Engineer: The target is diphthamide biosynthesis protein 3.

Target sequence: MNGSTNPCVGQMSIYHDEVEIEDFEYDEENDTYYYPCPCGDRFEISGTELKAGKDAAECPSCSLVVKVIYDIEKFRTEDKIKSEEESHPKSTSSAVVN

Starting nanobody, numbered sequentially along the chain: QVQLVESGGGLVQAGDSLRLSCAASGRTDSVVVMGWFRQAPGKERERVASIMVKFGATDYADSVKGRFTISRDNAKRTLYLQMNTLKPEDTAVYYCAAWNARMEYYWGQGTQVTVSS

The two are predicted to dock like this:
Amino acid sequence: MNGSTNPCVGQMSIYHDEVEIEDFEYDEENDTYYYPCPCGDRFEISGTELKAGKDAAECPSCSLVVKVIYDIEKFRTEDKIKSEEESHPKSTSSAVVN
Amino acid sequence: QVQLVESGGGLVQAGDSLRLSCAASGRTDSVVVMGWFRQAPGKERERVASIMVKFGATDYADSVKGRFTISRDNAKRTLYLQMNTLKPEDTAVYYCAAWNARMEYYWGQGTQVTVSS
């Protein structure tokens, strides 16, 4: 073990919960995902951090950490999803619905 | 909507123990954190202890660490606060609270705890 084990406290072996990214509240203005912390504040993780492969949402007011369950590959393409939804509509329309 | 009903408050002497209960009902499946708050006369409501519903991570106010223990019975949707080594400064109305991922809080009516010296 290198002296201290982790670069920040949040990477200790103790995740206090696992939370799907879809259960976070998203703040589009700041590109940040929030989930309630028992301390009264919120766990936070940014879209940038998620794309970089971070899965530890940390609380700014205490040392609690939750593991974020998400598909990183979809998230990395999500950077382009706003424009992708505009430009790639299609289409192998599977079946004709009666 | 979530309904919370507290019980277990009372008058005790310093050094005594007391256990509070909070029964939750209604649409509780959206609740992600539950907790106990307290308010003494003339003071602001303060958080005492809280617990994440799923995996049970907890947080305590410094003034109660080591004396109070929050716990939950998942099957009964009941929140508990075990209060040991009570002090006169613990005298307050104790409120059960629950909140969802949107930070929308639901509150019980409160139960009085009075600790005499």

Analyst: All structures and binding outcomes here are computed, not measured.

Engineer: The first trial is V32->I in the binder's CDR1, where valine rests against the target's Y35 and P36. Does it hurt binding?

Analyst: No, it is predicted to help, so this design becomes the parent, the basis for the next comparison. Isoleucine meets the same two rings, while the binder's M52 loses touch with the target's V66. A nonpolar side chain suits those rings, but the contacts alone don't explain the gain.

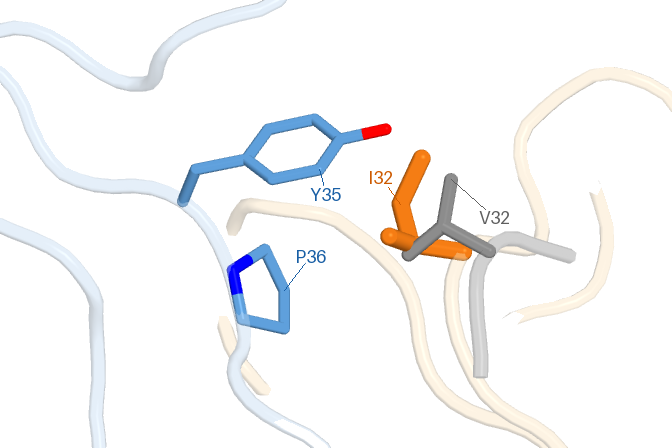
V32->I beside the target's Y35 and P36, with the old side chain gray, the new one orange and target residues blue. Each close-up shows one of several predicted models, with close polar atoms joined by dashes; only those that persist from model to model count as bonds in the text.

Engineer: In CDR2, D59 lies against the target's P38 and C39. What consequence does D59->Y have?

Analyst: Predicted binding becomes stronger, and Y59 joins I32 in the parent. Tyrosine touches the same residues. Proline and cysteine offer a largely nonpolar surface, which probably suits an aromatic ring better than a carboxylate that prefers to stay in water.

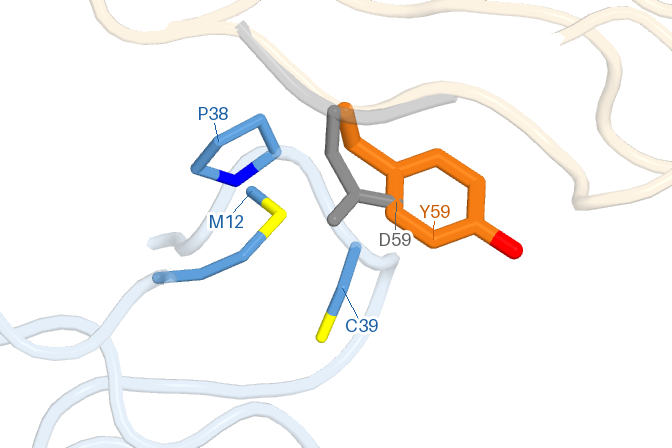
D59->Y with the target's M12, P38 and C39, the old binder laid onto the new pose.

Engineer: S50, also in CDR2, sits against the target's P38 and hydrogen bonds to its backbone. Explain briefly how S50->L changes binding.

Analyst: It severely erodes predicted binding, so serine stays. The variant has no reliable placement on the target, leaving no new contacts to read. Leucine lacks the hydroxyl and takes more room, so it plausibly both removes the hydrogen bond and crowds P38.

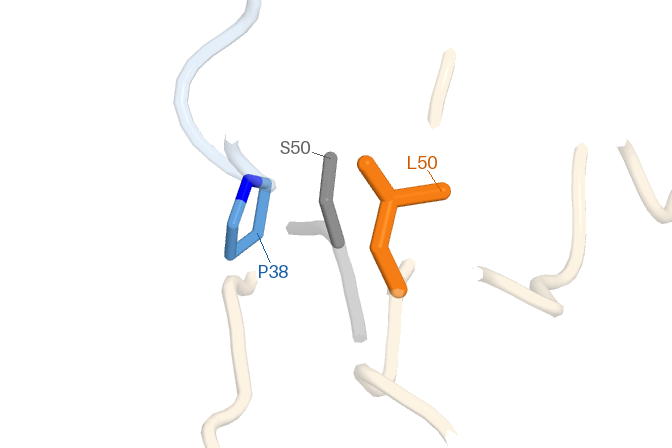
S50->L with the target's P38.

Engineer: The parent's F55, in CDR2, touches the target's D17 and V19. How would you describe the impact of F55->Y?

Analyst: Negative, most likely, and the parent keeps phenylalanine. Tyrosine retains both partners, reaches E18 and Y35, and hydrogen bonds to D23 and the backbone of E20. That looks like an improvement, so the contacts don't account for the result. One possibility is that the new bonds fail to repay the cost of stripping water from the polar groups.

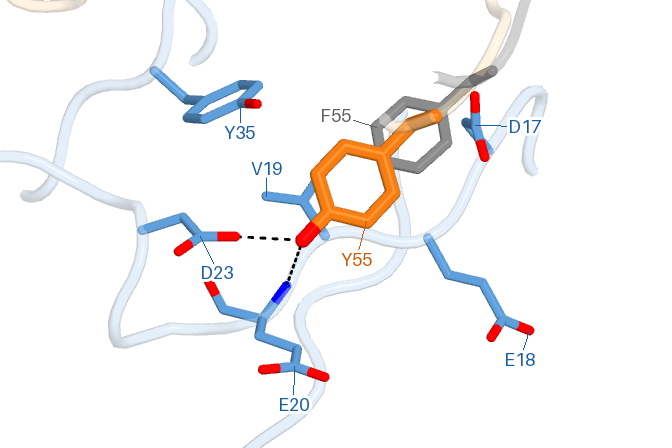
F55->Y among the target's D17, E18, V19, E20, D23 and Y35.

Engineer: Back in CDR1, I32 lies against the target's Y35 and P36. Classify I32->P as affinity-enhancing, affinity-reducing or neutral.

Analyst: Affinity-reducing, by prediction, so I32 remains. Proline keeps both partners, but its neighbours shift. The binder's V33 loses the target's P38, and its M103 loses P36. Meanwhile the binder's A101 gains Y34, Y35 and a hydrogen bond from its backbone to R42. Proline restricts the backbone, and may alter how the loops settle over the target's two prolines.

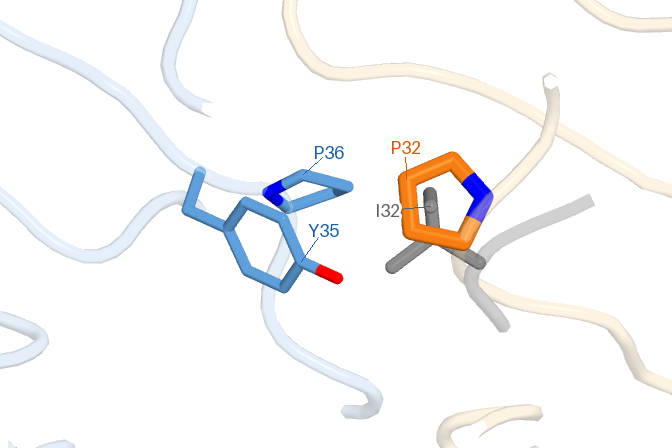
I32->P beside the target's Y35 and P36.

Engineer: Next door, V33 touches the target's P36 and P38. Is V33->L better, worse or the same as the parent?

Analyst: Worse in the prediction, and it is dropped. Leucine still reaches both prolines, while the binder's M52 gains the target's D17 and its F55 loses V19. I infer that compact valine fits here, whereas the longer leucine nudges CDR2 into a different position.

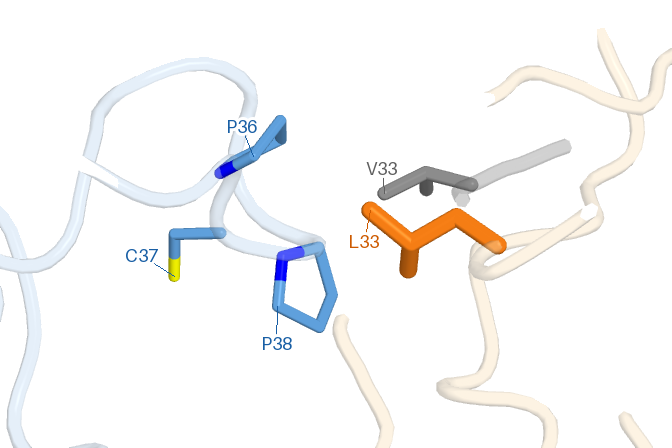
V33->L with the target's P36, C37 and P38.

Engineer: A57 in CDR2 only grazes the target's P38. Does A57->V hurt binding?

Analyst: No, predicted binding is essentially unchanged, and the parent keeps alanine. Valine reaches the target's L64, and the binder's F55 picks up E18. There seems to be room for a slightly larger group, but the added nonpolar contact brings no evident benefit.

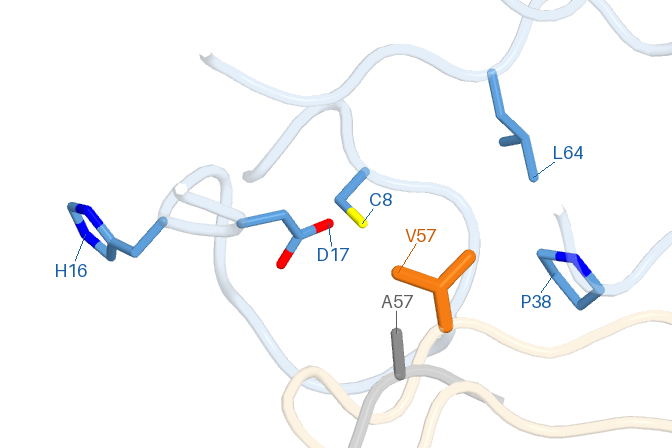
A57->V among the target's C8, H16, D17, P38 and L64.

Engineer: The binder's S50 hydrogen bonds to the target's P38 backbone, and Y59 covers P38 and C39. What consequence does S50->N + Y59->R have?

Analyst: Binding is expected to become much weaker, so neither is kept. No dependable bound arrangement emerges. Asparagine can form hydrogen bonds but is bulkier than serine, and arginine brings charge back to a largely nonpolar patch. Either could be responsible, and this trial cannot separate them.

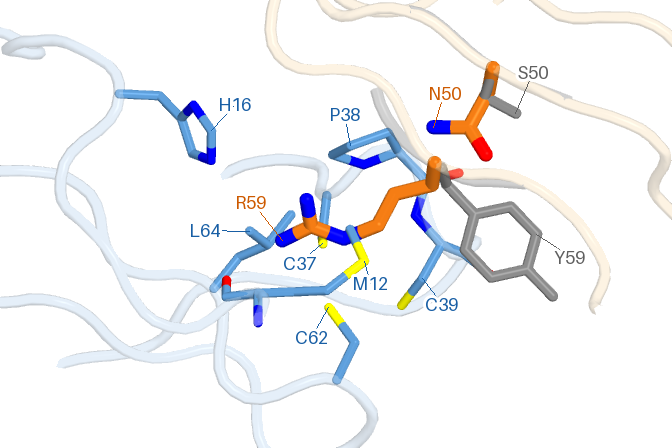
S50->N + Y59->R laid onto the parent's pose, with the target's M12, H16, C37, P38, C39, C62 and L64.

Engineer: In CDR3, A101 makes only slight contact with the target's D23, E25 and P36. How does A101->F change binding?

Analyst: It sharply erodes computed binding, and alanine stays. The ring merely brushes E25 and P36. Elsewhere, the binder's V33 loses P36, its R102 loses E25, and its F55 trades V19 for E18. Phenylalanine is probably too large to settle here and disturbs contacts across all three loops.

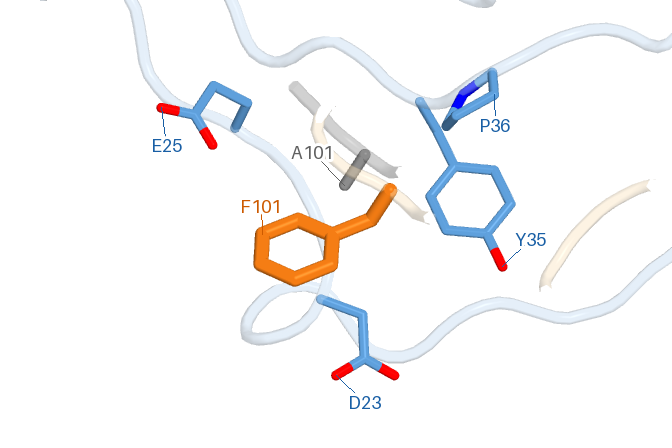
A101->F near the target's D23, E25, Y35 and P36.

Engineer: The binder's F55 still touches the target's D17 and V19. How would you describe the impact of F55->R?

Analyst: Probably negative, so the parent stands. Arginine keeps D17, loses V19 and forms a salt bridge with E18. The binder's K54 also forms one with D23, while its M52 gains D17 and its A101 gains E25. Positive charge seems a natural match for this acidic stretch, but exposed salt bridges often yield little once lost water and flexibility are paid for, which may apply here.

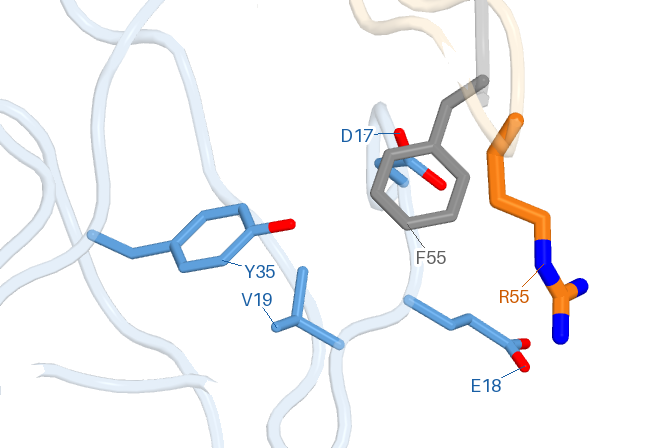
F55->R with the target's D17, E18, V19 and Y35.

Engineer: Take the binder's S50 and Y59 again, the first bonded to the target's P38 backbone and the second against P38 and C39. How do you classify S50->R + Y59->E?

Analyst: Strongly affinity-reducing, as modelled, and both are discarded. The complex is too uncertain to assign contacts. Glutamate resembles the aspartate that tyrosine outperforms, and arginine is far larger than serine. The blame can't be divided, though every variant replacing S50 loses a trustworthy pose, which suggests a tight fit there.

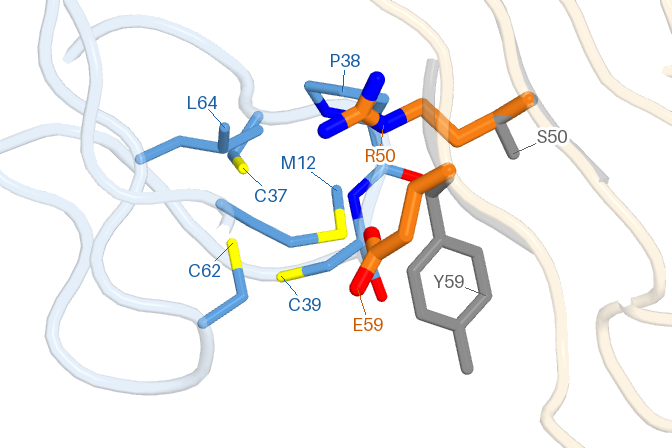
S50->R + Y59->E laid onto the parent's pose, with the target's M12, C37, P38, C39, C62 and L64.

Engineer: In CDR2, T58 skims the target's P38, while Y59 lies on P38 and C39. Is T58->Y + Y59->F better, worse or the same?

Analyst: About the same in the prediction, so the parent is unchanged. Y58 makes only glancing contact with the target's Q11, M12 and P38, and F59 keeps tyrosine's partners. That suggests the ring matters more than the hydroxyl at 59, although the two substitutions could offset each other.

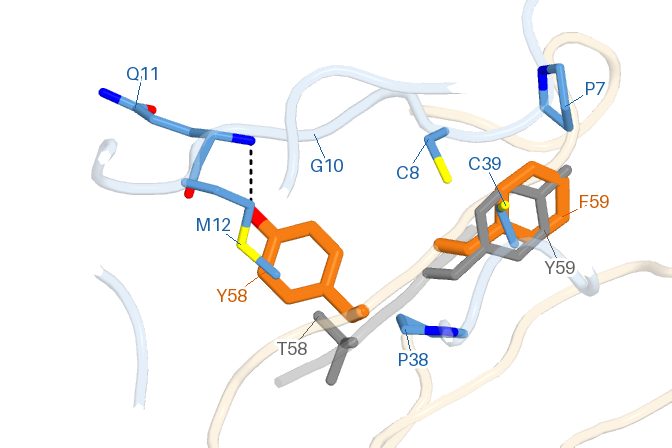
T58->Y + Y59->F with the target's P7, C8, G10, Q11, M12, P38 and C39.

Engineer: R102 in CDR3 lies against the target's E25. Does R102->K hurt binding?

Analyst: No, computed binding hardly moves, and arginine is retained. Lysine touches E25 too. Both side chains are long and positive, but neither is modelled in a salt bridge with it, so this may be simple surface contact.

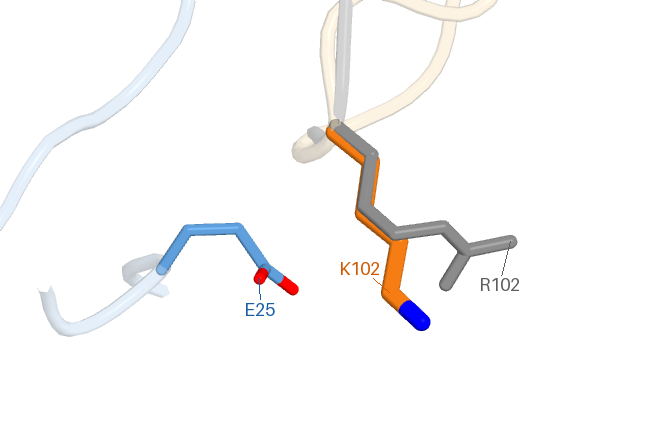
R102->K beside the target's E25.

Engineer: The binder's I32 rests on the target's Y35 and P36. What consequence does I32->A have?

Analyst: Virtually none is predicted, and I32 stays. Alanine still touches both rings. The binder's M52 gains the target's D17 and V66, and its F55 loses V19 but forms a hydrogen bond from its backbone to D17. Those adjustments may compensate for the smaller side chain. Since alanine roughly matches isoleucine, size alone cannot explain isoleucine's advantage over valine.

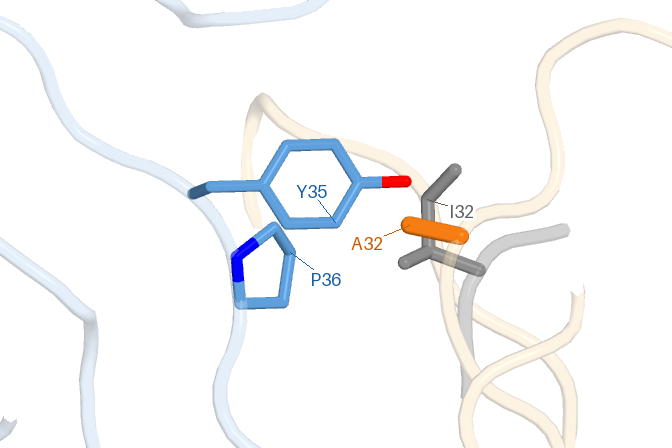
I32->A beside the target's Y35 and P36.

Engineer: The binder's F55 contacts the target's D17 and V19, and its A101 lightly meets D23, E25 and P36. How does F55->Q + A101->V change binding?

Analyst: It boosts predicted binding, and both substitutions enter the parent. Glutamine keeps D17 and gives up V19, while valine sits firmly against F24, E25 and P36. Valine may fill a space too small for phenylalanine, and a neutral amide may suit the acidic surface near D17. Neither is tested alone, so the credit belongs to the pair.

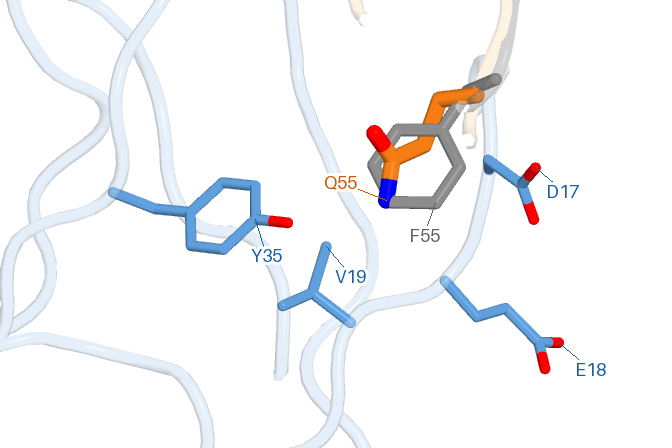
F55->Q with the target's D17, E18, V19 and Y35.

Engineer: In this parent, R102 still touches the target's E25. How would you describe the impact of R102->Y?

Analyst: Negligible, most likely, so arginine remains. Tyrosine keeps the contact with E25. With lysine and an uncharged ring both tolerated, positive charge appears unnecessary here.

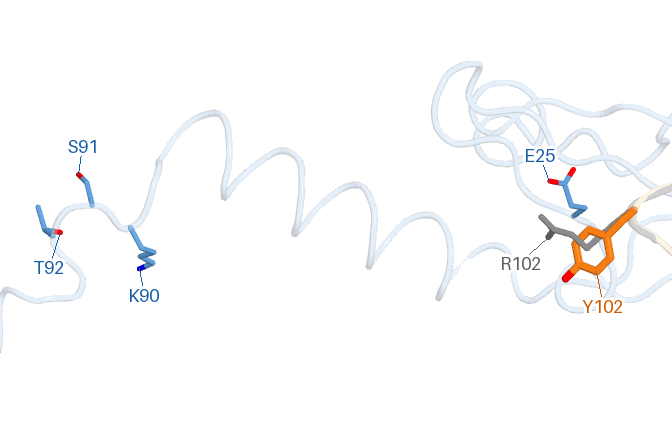
R102->Y with the target's E25, K90, S91 and T92.

Engineer: Which design is best overall?

Analyst: The one carrying V32->I + F55->Q + D59->Y + A101->V. It is predicted to bind far better than the starting nanobody, with a confidently modelled interface.

Its sequence: QVQLVESGGGLVQAGDSLRLSCAASGRTDSVIVMGWFRQAPGKERERVASIMVKQGATYYADSVKGRFTISRDNAKRTLYLQMNTLKPEDTAVYYCAAWNVRMEYYWGQGTQVTVSS

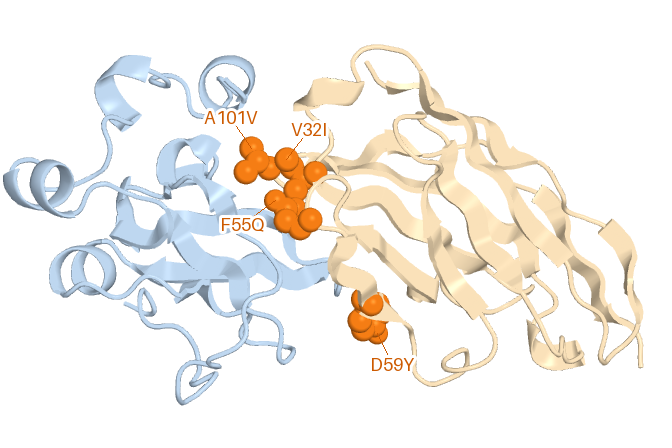
The whole final complex, with the target pale blue, the binder pale orange and side chains that differ from the start as orange spheres.

Engineer: What does this target want from a binder?

Analyst: The predictions favor close, mostly nonpolar coverage of the target's Y35, P36, P38 and C39. Around P36 sit the binder's I32, V33, W99, V101 and M103, while its M52 spans Y35, P38 and F43. The binder's S50 and framework R47 add hydrogen bonds to the backbones of P38 and C39, respectively. R47, M52, W99 and M103 are never varied, so their roles rest on modelled contacts alone.

On the binder, the favored choices are a small serine at 50, compact valine at 33, an aromatic ring at 59, and isoleucine or alanine at 32. Glutamine at 55 and valine at 101 are favored together, while 57 and 102 tolerate the alternatives tried. The predictions argue against larger residues at 50, leucine at 33, proline at 32, aspartate at 59 and phenylalanine at 101. They also disfavor tyrosine or arginine at 55, despite their extra hydrogen bonds or salt bridges to the target's acidic stretch.